Mutating a nanobody against a YgaB family protein

The target is a YgaB family protein from Bacillus alveayuensis.

Target sequence: MQSRFDQLVREQLATMEKLLFIQGEMERCQQLQTLLQDDEMIQEVESQISEMRQQLHNIQKTFERQTEEVIKTYQLEHI

Starting nanobody, numbered sequentially along the chain: QVQLQESGGGLVQAGGSLRLSCAASGTFSLLIRAGWYRQAPGKEREFVAAIWGSGRIKYADSVKGRFTISRDNAKNTVYLQMNSLKPEDTAVYYCAVSVLGPRPVELYEYWGQGTQVTVSS

Modelled complex:
């Protein structure tokens, strides 16, 4: 059985993995965009970058909240 | 490397329906565009329909209102629902995709082997 702290840390780690994955994919799309000359392909990649930027923002907010809960729970469990 | 497998072709009476599937396997980072093309005997390959990673869809004028393209991201599969089929729809149908490769950062295009669709009068 996992403690509340261990559970929160696992959730935080899962969020970090998703954040790093989205950030990496967004950066690779930005690189691809510099190699494209076709306007339709450029527009498509811009749309996907925009979607990933929105996802990244939301994930960063979640990570910040989880970090606060991890710290608070650790302090309560290790007085 | 990506491989495409089309299925769902066959013989059908005019006015009938078929559903084509294109399953992608292999390693790629991101789908940019997937589409269907067709080639009748003695003719050049022509565009039928495309769906973009963002969800944008385009159809050839000759199939608008009769064909519907869709995809299932979980299965890496693209579908072409063909309704109200006509003898002039008879062709080999090819699936094609453009993807962001894993490394290096490049755009790659892959084609399936094709599936025969025959519409009888």
């Amino acid at each position: 059985m996992q403690s509340r702290f261990d559970q929160l840390v696992r959730e935080q780690l899962a969020t970090m993995e998703k954040l790093l994955f989205i950030q990496g994919e967004m950066e690779r799309c930005q690189q691809l965009q510099t190699l494209l000359q076709d306007d339709e392909m450029i527009q498509e990649v811009e749309s996907q970058i925009s979607e990933m930027r929105q996802q990244l923002h939301n994930i960063q907010k979640t990570f910040e909240r989880q970090t606060e809960e991890v710290i608070k729970t650790y302090q309560l469990e290790h007085i | 490397q990506v491989q495409l497998q089309e299925s769902g072709g066959g013989l059908v009476q005019a006015g009938g329906s078929l559903r084509l599937s294109c399953a992608a396997s292999g390693t790629f980072s991101l789908l940019i565009r997937a589409g269907w093309y067709r080639q009748a005997p003695g003719k050049e390959r022509e565009f039928v329909a495309a769906i973009w990673g963002s969800g944008r869809i385009k159809y050839a004028d000759s199939v608008k209102g009769r064909f519907t393209i869709s995809r299932d991201n979980a299965k890496n599969t693209v579908y072409l629902q063909m309704n109200s089929l006509k003898p002039e729809d008879t062709a080999v149908y090819y699936c094609a995709v453009s993807v962001l490769g894993p490394r290096p950062v490049e755009l790659y295009e892959y084609w399936g082997q094709g599936t025969q669709v025959t519409v009888s009068s």

Every structure here is computed, and every change in binding reflects how a prediction rates the mutant's interface, with nothing measured.

We begin with K58->Y in the nanobody's CDR2 and G101->K in CDR3. Predicted affinity decreases. In the starting design, K58 forms a salt bridge with the target's E40, and the backbone of G101 hydrogen bonds to the target's R28. The mutant cannot be placed reliably, so we have to reason from chemistry: tyrosine gives up the charge that suits E40, while the new lysine brings a positive charge near an arginine. We keep the starting design.

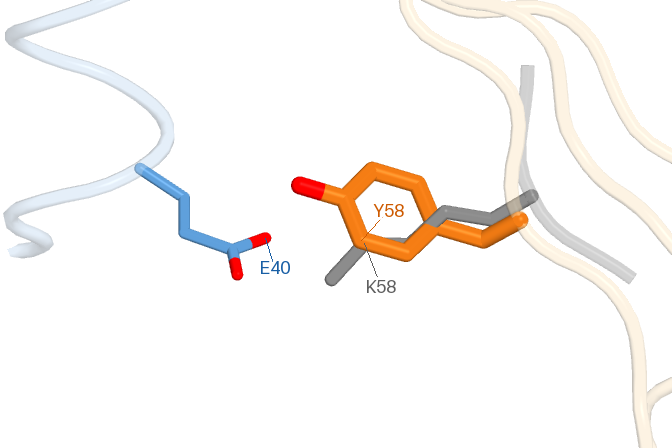
K58->Y beside the target's E40, with the old side chain in gray, the new one in orange and target residues in blue. In every panel, a dashed line is a polar contact in that particular model; the description keeps to bonds found in a majority of the models.

Next come I32->F in CDR1 and S98->T in CDR3, and predicted affinity increases. The nanobody's I32 only grazes the target, whereas phenylalanine lies against target residues C29, L32, M41, E44, V45 and Q48. T98 also makes fuller contact with the target's M41 than serine does, and the target's L32 trades the nanobody's L100 for L107 as a partner. Both larger side chains plausibly help cover this partly hydrophobic surface. This becomes the best design so far.

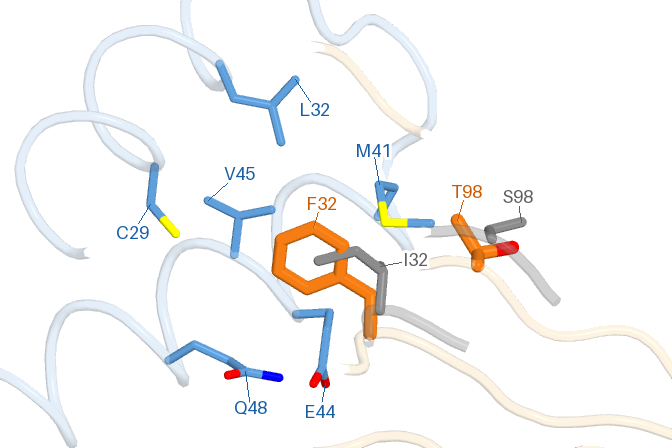
I32->F and S98->T with target residues C29, L32, M41, E44, V45 and Q48.

Adding L30->F in CDR1 and G101->P in CDR3 gives a better predicted binder. Where leucine makes only glancing contact, F30 rests against the target's E25, C29 and M52. Proline keeps the backbone hydrogen bond to the target's R28 and may stiffen the loop. The nanobody's S29 and P104 pick up bonds to R28 too, although its L31 loses one to the target's Q48. Better packing, a firmer loop or both could be responsible, and we carry both mutations forward.

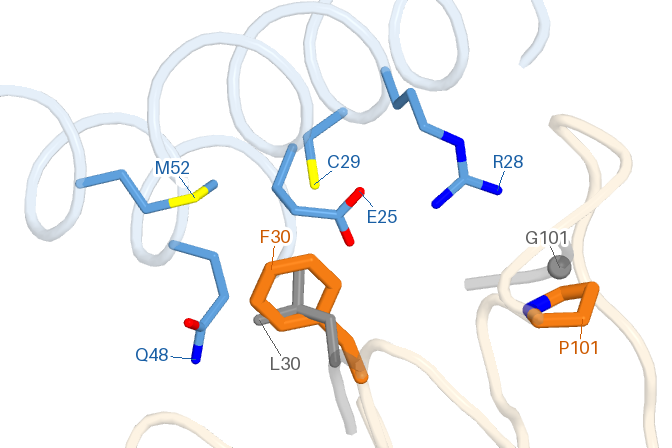
L30->F and G101->P with target residues E25, R28, C29, Q48 and M52.

With S29->A in CDR1 and S54->G in CDR2, predicted affinity falls sharply. In the best design so far, S29 hydrogen bonds to the target's E25 and R28, and S54 holds the target's E44 through both backbone and side chain. No dependable complex emerges for the mutant. Removing two hydroxyls may leave these charged groups short of partners, so both serines stay.

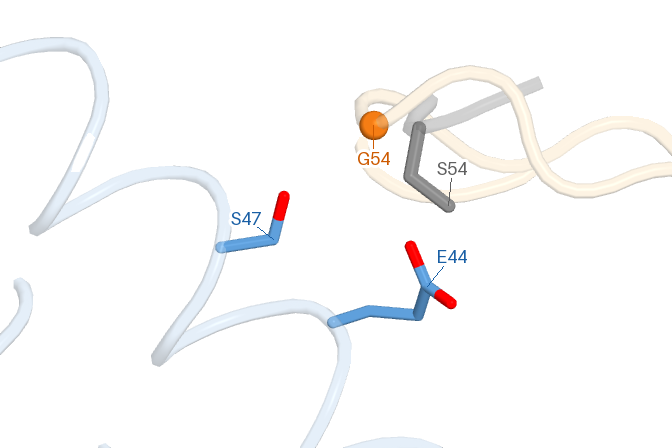
S54->G with the target's E44 and S47.

Now take F32->I in CDR1 and G53->W in CDR2. The pair is computed to be strongly unfavorable, and the binding geometry becomes uncertain. Isoleucine removes the ring that spans the target's L32, M41 and V45. Tryptophan puts a bulky, rigid group where glycine's backbone bonds to the target's E44. Either could disturb the fit, and neither is kept.

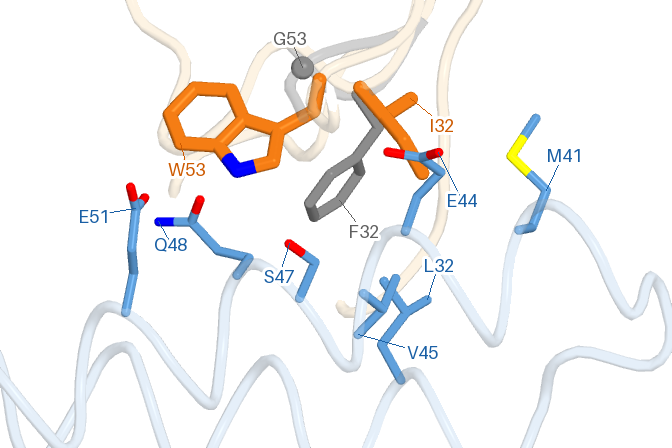
F32->I and G53->W amid target residues L32, M41, E44, V45 and Q48.

Pair that same F32->I with P104->S in CDR3, and predicted affinity is lower than for the best design so far. Of the phenylalanine's broad contacts, isoleucine retains only the target's E44. S104 preserves the backbone bond to the target's R28, but the nanobody's P102 loses its own, and F30 and V105 slip away from the target's E25 and L32, respectively. We set this mutant aside. Its smaller loss suggests that W53 adds to the previous mutant's trouble.

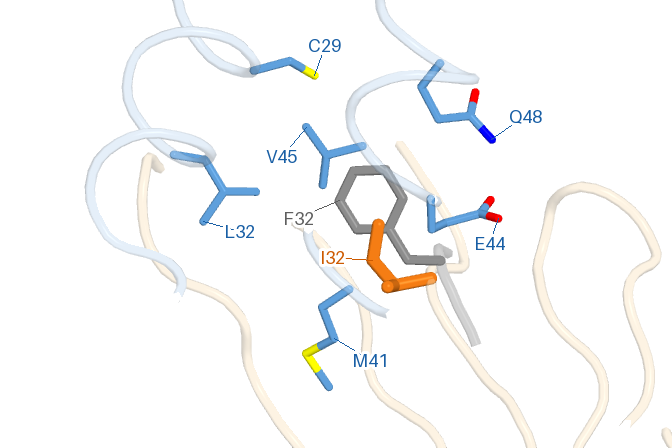
F32->I with target residues C29, L32, M41, E44, V45 and Q48.

P102->R and L107->I, both in CDR3, make a poorer predicted binder. Yet R102 keeps the backbone bond to the target's R28, and I107 touches the same target residues as leucine: L32, L36 and M41. Only the contact between the nanobody's V105 and R28 disappears, so the contacts explain little. Repulsion between the arginines or a looser loop is possible. Both mutations are dropped.

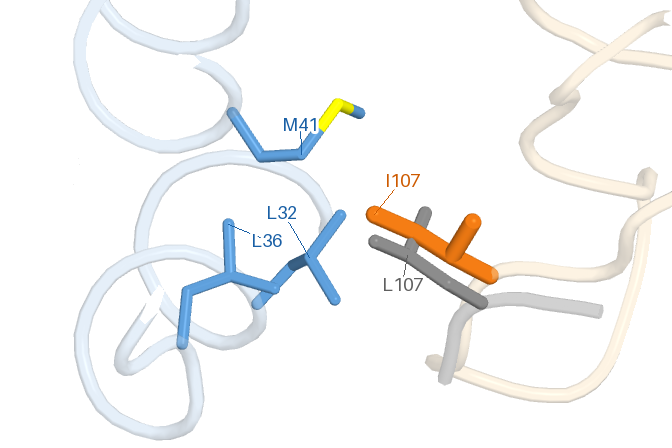
L107->I with the target's L32, L36 and M41.

Staying in CDR3, we have L100->T and P101->S. Predicted affinity decreases steeply, and the model cannot settle on how the mutant binds. In the best design so far, L100 leans on the target's R28 and L32, while the backbone of P101 bonds to R28. Smaller, more polar residues probably sacrifice hydrophobic cover and loop rigidity together. The leucine and proline remain.

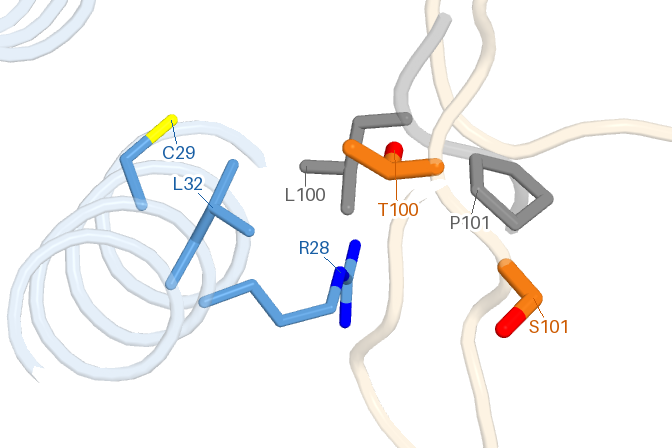
L100->T and P101->S with the target's R28, C29 and L32.

For F30->Y in CDR1 with P101->V in CDR3, predicted affinity is much lower, with no trustworthy placement. Tyrosine adds a hydroxyl to a ring that sits by the target's C29 and M52, where a polar group may be hard to accommodate. Valine lacks proline's backbone constraint next to the target's R28. We cannot separate the two effects, and we keep neither change.

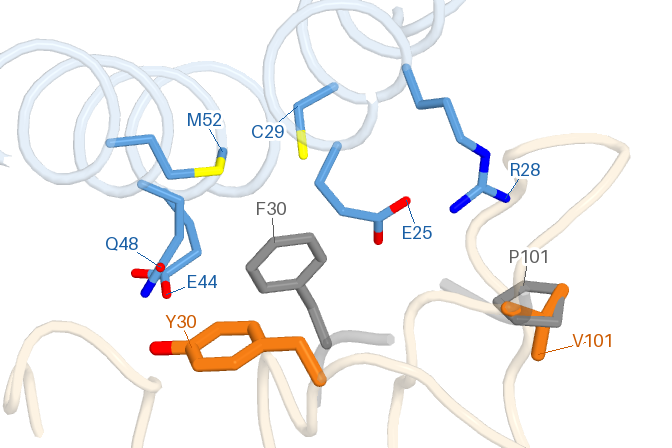
F30->Y and P101->V, laid onto the earlier design's pose, with target residues E25, R28, C29 and M52.

The next mutant combines S29->Q in CDR1 with P102->L in CDR3, and it is a far poorer predicted binder. Both original residues bond to the target's R28, and S29 also reaches the target's E25. The new arrangement is unresolved. Glutamine can hydrogen bond, but its length may misplace the polar group, and leucine may let the loop relax. The best design so far stands.

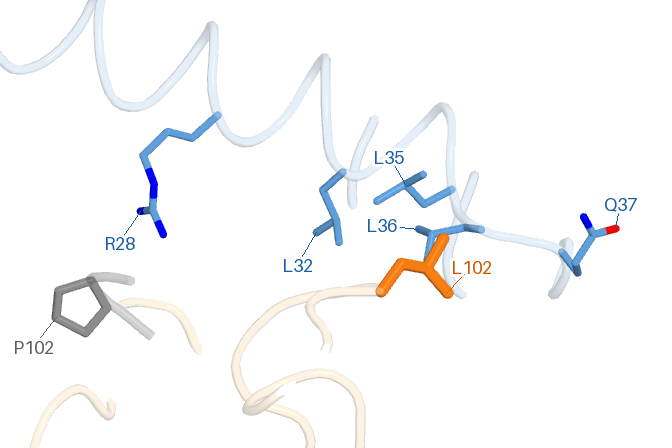
P102->L, laid onto the earlier design's pose, with target residues R28, L32, L35 and L36.

In CDR2, G53->S with S54->T is computed to be unfavorable. Both positions keep their backbone bonds to the target's E44, S53 adds a side-chain bond, and T54 keeps its hydroxyl bond while pressing against the same glutamate. Elsewhere, however, the nanobody's W52 loses the target's E40 and M41, and its F32 loses the target's L32. An extra hydrogen bond apparently does not pay for the lost packing, so we leave this mutant behind.

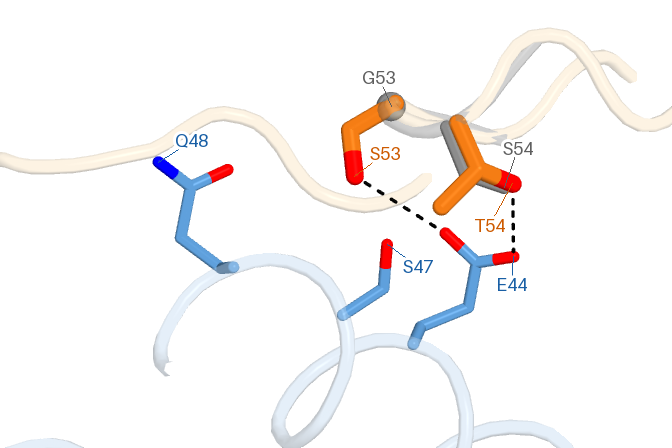
G53->S and S54->T with the target's E44, S47 and Q48.

When we make R103->D and V105->H in CDR3, predicted affinity falls a long way. The nanobody's R103 only brushes the target's R28, while V105 nestles against the target's R28, Q31 and L32. Aspartate might seem a natural partner for R28, but there is no credible complex in which to check. The larger, more polar histidine may fit poorly in valine's place. Neither change is adopted.

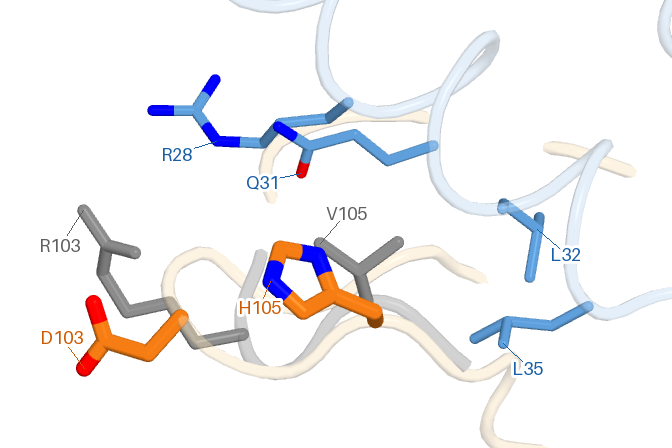
R103->D and V105->H with target residues R28, Q31, L32 and L35.

Consider F32->Y in CDR1 together with G53->F in CDR2. Predicted affinity decreases greatly, leaving the mutant's position in doubt. Tyrosine preserves the ring but may push a hydroxyl into the nonpolar patch around the target's M41 and V45. Phenylalanine, like the earlier tryptophan, replaces the glycine beside the target's E44 with an aromatic group. Both of those mutants also alter F32, so the blame is unclear. We discard this pair.

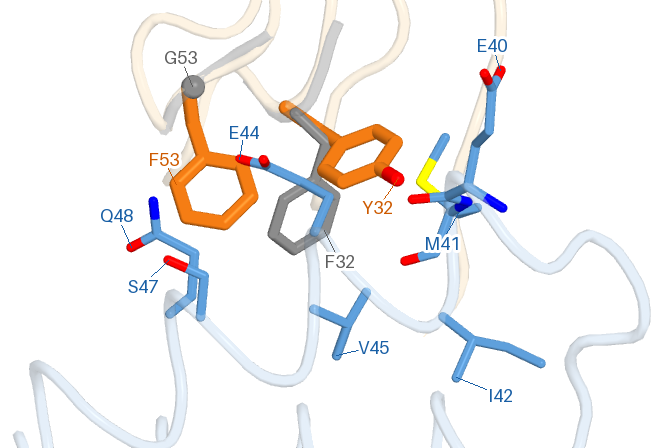
F32->Y and G53->F, laid onto the earlier design's pose, with target residues M41, E44, V45 and Q48.

S29->M in CDR1 and R56->M in CDR2 are together computed to be highly unfavorable. Here S29 bonds to the target's E25 and R28, and R56 forms a salt bridge with the target's E40. Methionine can replace neither interaction, which may be why no convincing complex is found. We retain the polar residues.

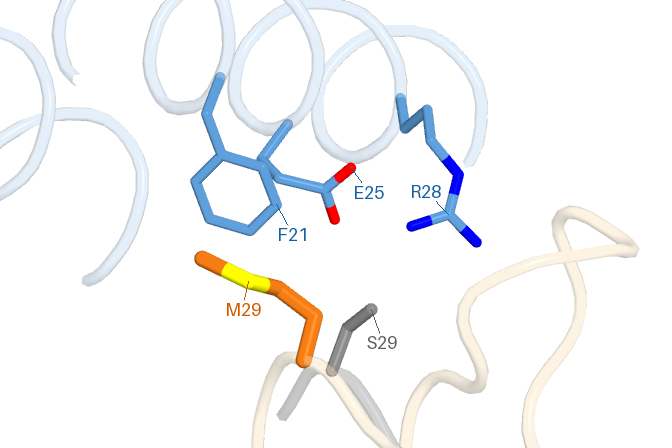
S29->M with the target's F21, E25 and R28.

With R33->K in CDR1 and W52->M in CDR2, predicted affinity rises. Arginine only skims the target's M41, whereas K33 forms a salt bridge with the target's E40. The nanobody's new M52 still lies against E40 and E44 but gives up M41. Other contacts go as well: the nanobody's F32, G53 and T98 lose their holds on the target's L32, E44 and M41, respectively. The new charge pairing may outweigh those losses, though neither mutation is tested alone. This is now the best design so far.

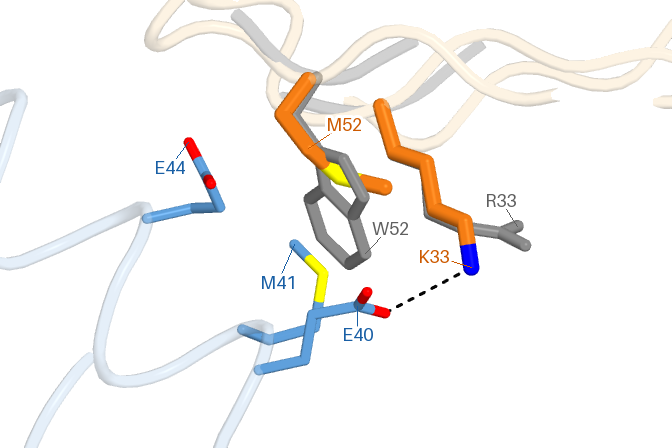
R33->K and W52->M with the target's E40, M41 and E44.

On this background, F32->Y in CDR1 and P102->L in CDR3 yield a much poorer predicted binder that cannot be positioned with any certainty. F32 normally covers the target's M41, E44, V45 and Q48, and the backbone of P102 bonds to the target's R28. A buried hydroxyl and a slacker loop are again plausible causes. Each mutation has now appeared in two steep losses, never alone, and neither is kept.

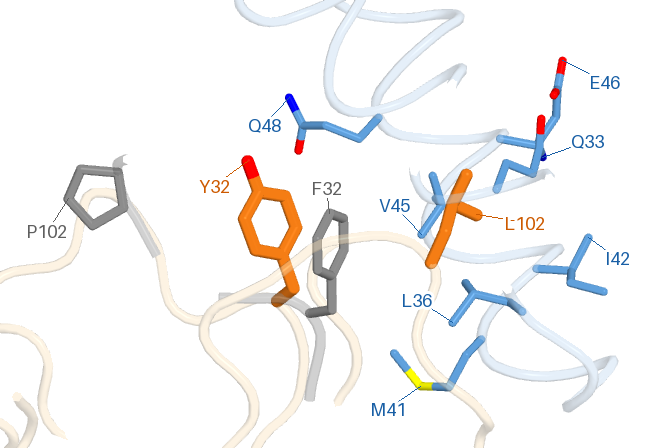
F32->Y and P102->L, laid onto the earlier design's pose, with target residues L36, M41, V45 and Q48.

Within CDR1, we turn to S29->N and F32->V. Predicted affinity is far lower, and the binding mode is unclear. Asparagine may not reproduce serine's hydrogen bonds to the target's E25 and R28, and valine is probably too short to cover the target's M41 and V45 as the ring does. The best design so far is unchanged.

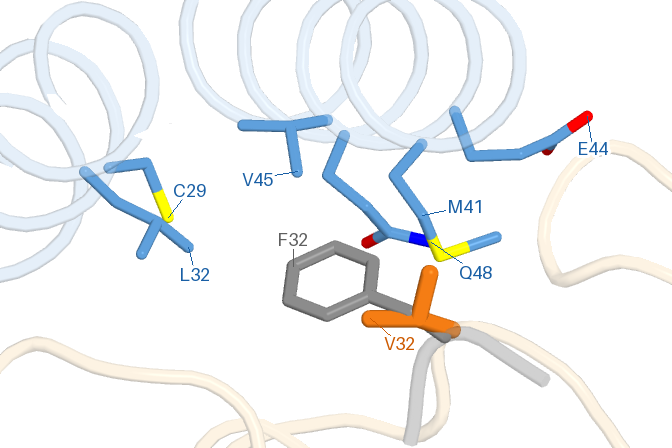
F32->V with target residues C29, L32, M41, E44, V45 and Q48.

Now we make G53->R in CDR2 and P104->V in CDR3, and predicted affinity increases. Glycine by this stage has little contact with the target's E44, while arginine reaches the target's Q48, lying along it and hydrogen bonding to it. So this position can accept a large side chain, at least a flexible, polar one on this background. V104 keeps the backbone bond to the target's R28, although the nanobody's P102 and R103 lose theirs and F30 leaves the target's E25. The new hold on Q48 is a likely contributor, and both mutations go forward.

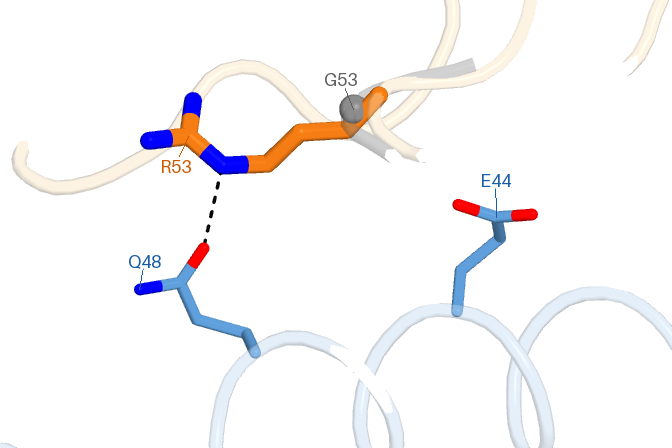
G53->R with the target's E44 and Q48.

With F32->I in CDR1 and R53->G in CDR2, predicted affinity falls. Isoleucine keeps the target's M41 but loses E44, V45 and Q48. Glycine gives up arginine's grip on Q48, and the nanobody's R56 loses a hydrogen bond to the target's Q43. Both reversions appear to thin the contact with the same helix, so we keep F32 and R53.

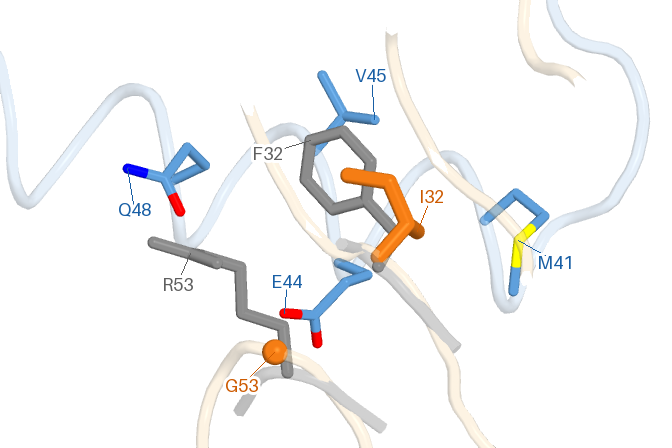
F32->I and R53->G with target residues M41, E44, V45 and Q48.

The best design overall carries L30->F, I32->F, R33->K, W52->M, G53->R, S98->T, G101->P and P104->V. Its predicted affinity is far higher than the starting design's, and its interface is modelled with confidence.

Final sequence: QVQLQESGGGLVQAGGSLRLSCAASGTFSFLFKAGWYRQAPGKEREFVAAIMRSGRIKYADSVKGRFTISRDNAKNTVYLQMNSLKPEDTAVYYCAVTVLPPRVVELYEYWGQGTQVTVSS

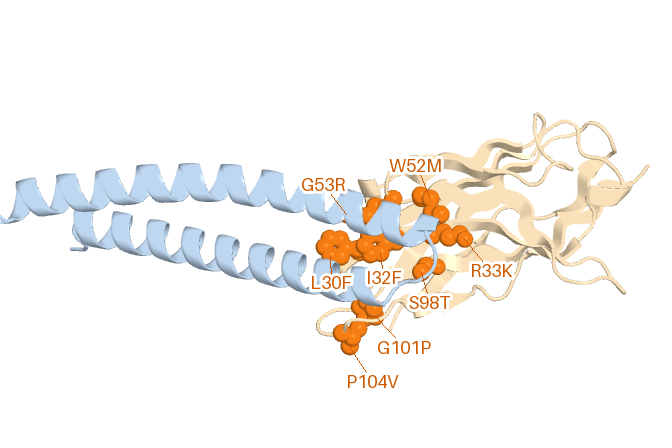
The final complex, with the target in pale blue, the nanobody in pale orange and side chains that differ from the start as orange spheres.

So what does this target want? The predictions favor hydrophobic cover across its helices: phenylalanine at nanobody position 30 against the target's C29, Q48 and M52, and another at 32 against its M41, E44, V45 and Q48. The nanobody's aliphatic L100, V105 and L107 gather around the target's L32. Near the target's R28, the predictions favor a small hydroxyl at nanobody position 29, which also bonds to E25, and backbone hydrogen bonds from a CDR3 that retains P101 and P102.

Along the target's E40 to Q48 stretch, they favor polar and positive partners. The nanobody's K58 pairs with E40, S54 and R56 engage E44, R56 also reaches Q43, and R53 holds Q48, with the flexible M52 resting against both glutamates.

Because the mutations come in pairs, the cautions are inferences. The predictions argue against shrinking the nanobody's F32, adding a hydroxyl to either phenylalanine, replacing S29, putting aromatics at 53, making the aliphatic CDR3 contacts polar, or removing the positive charges that face the target's glutamates.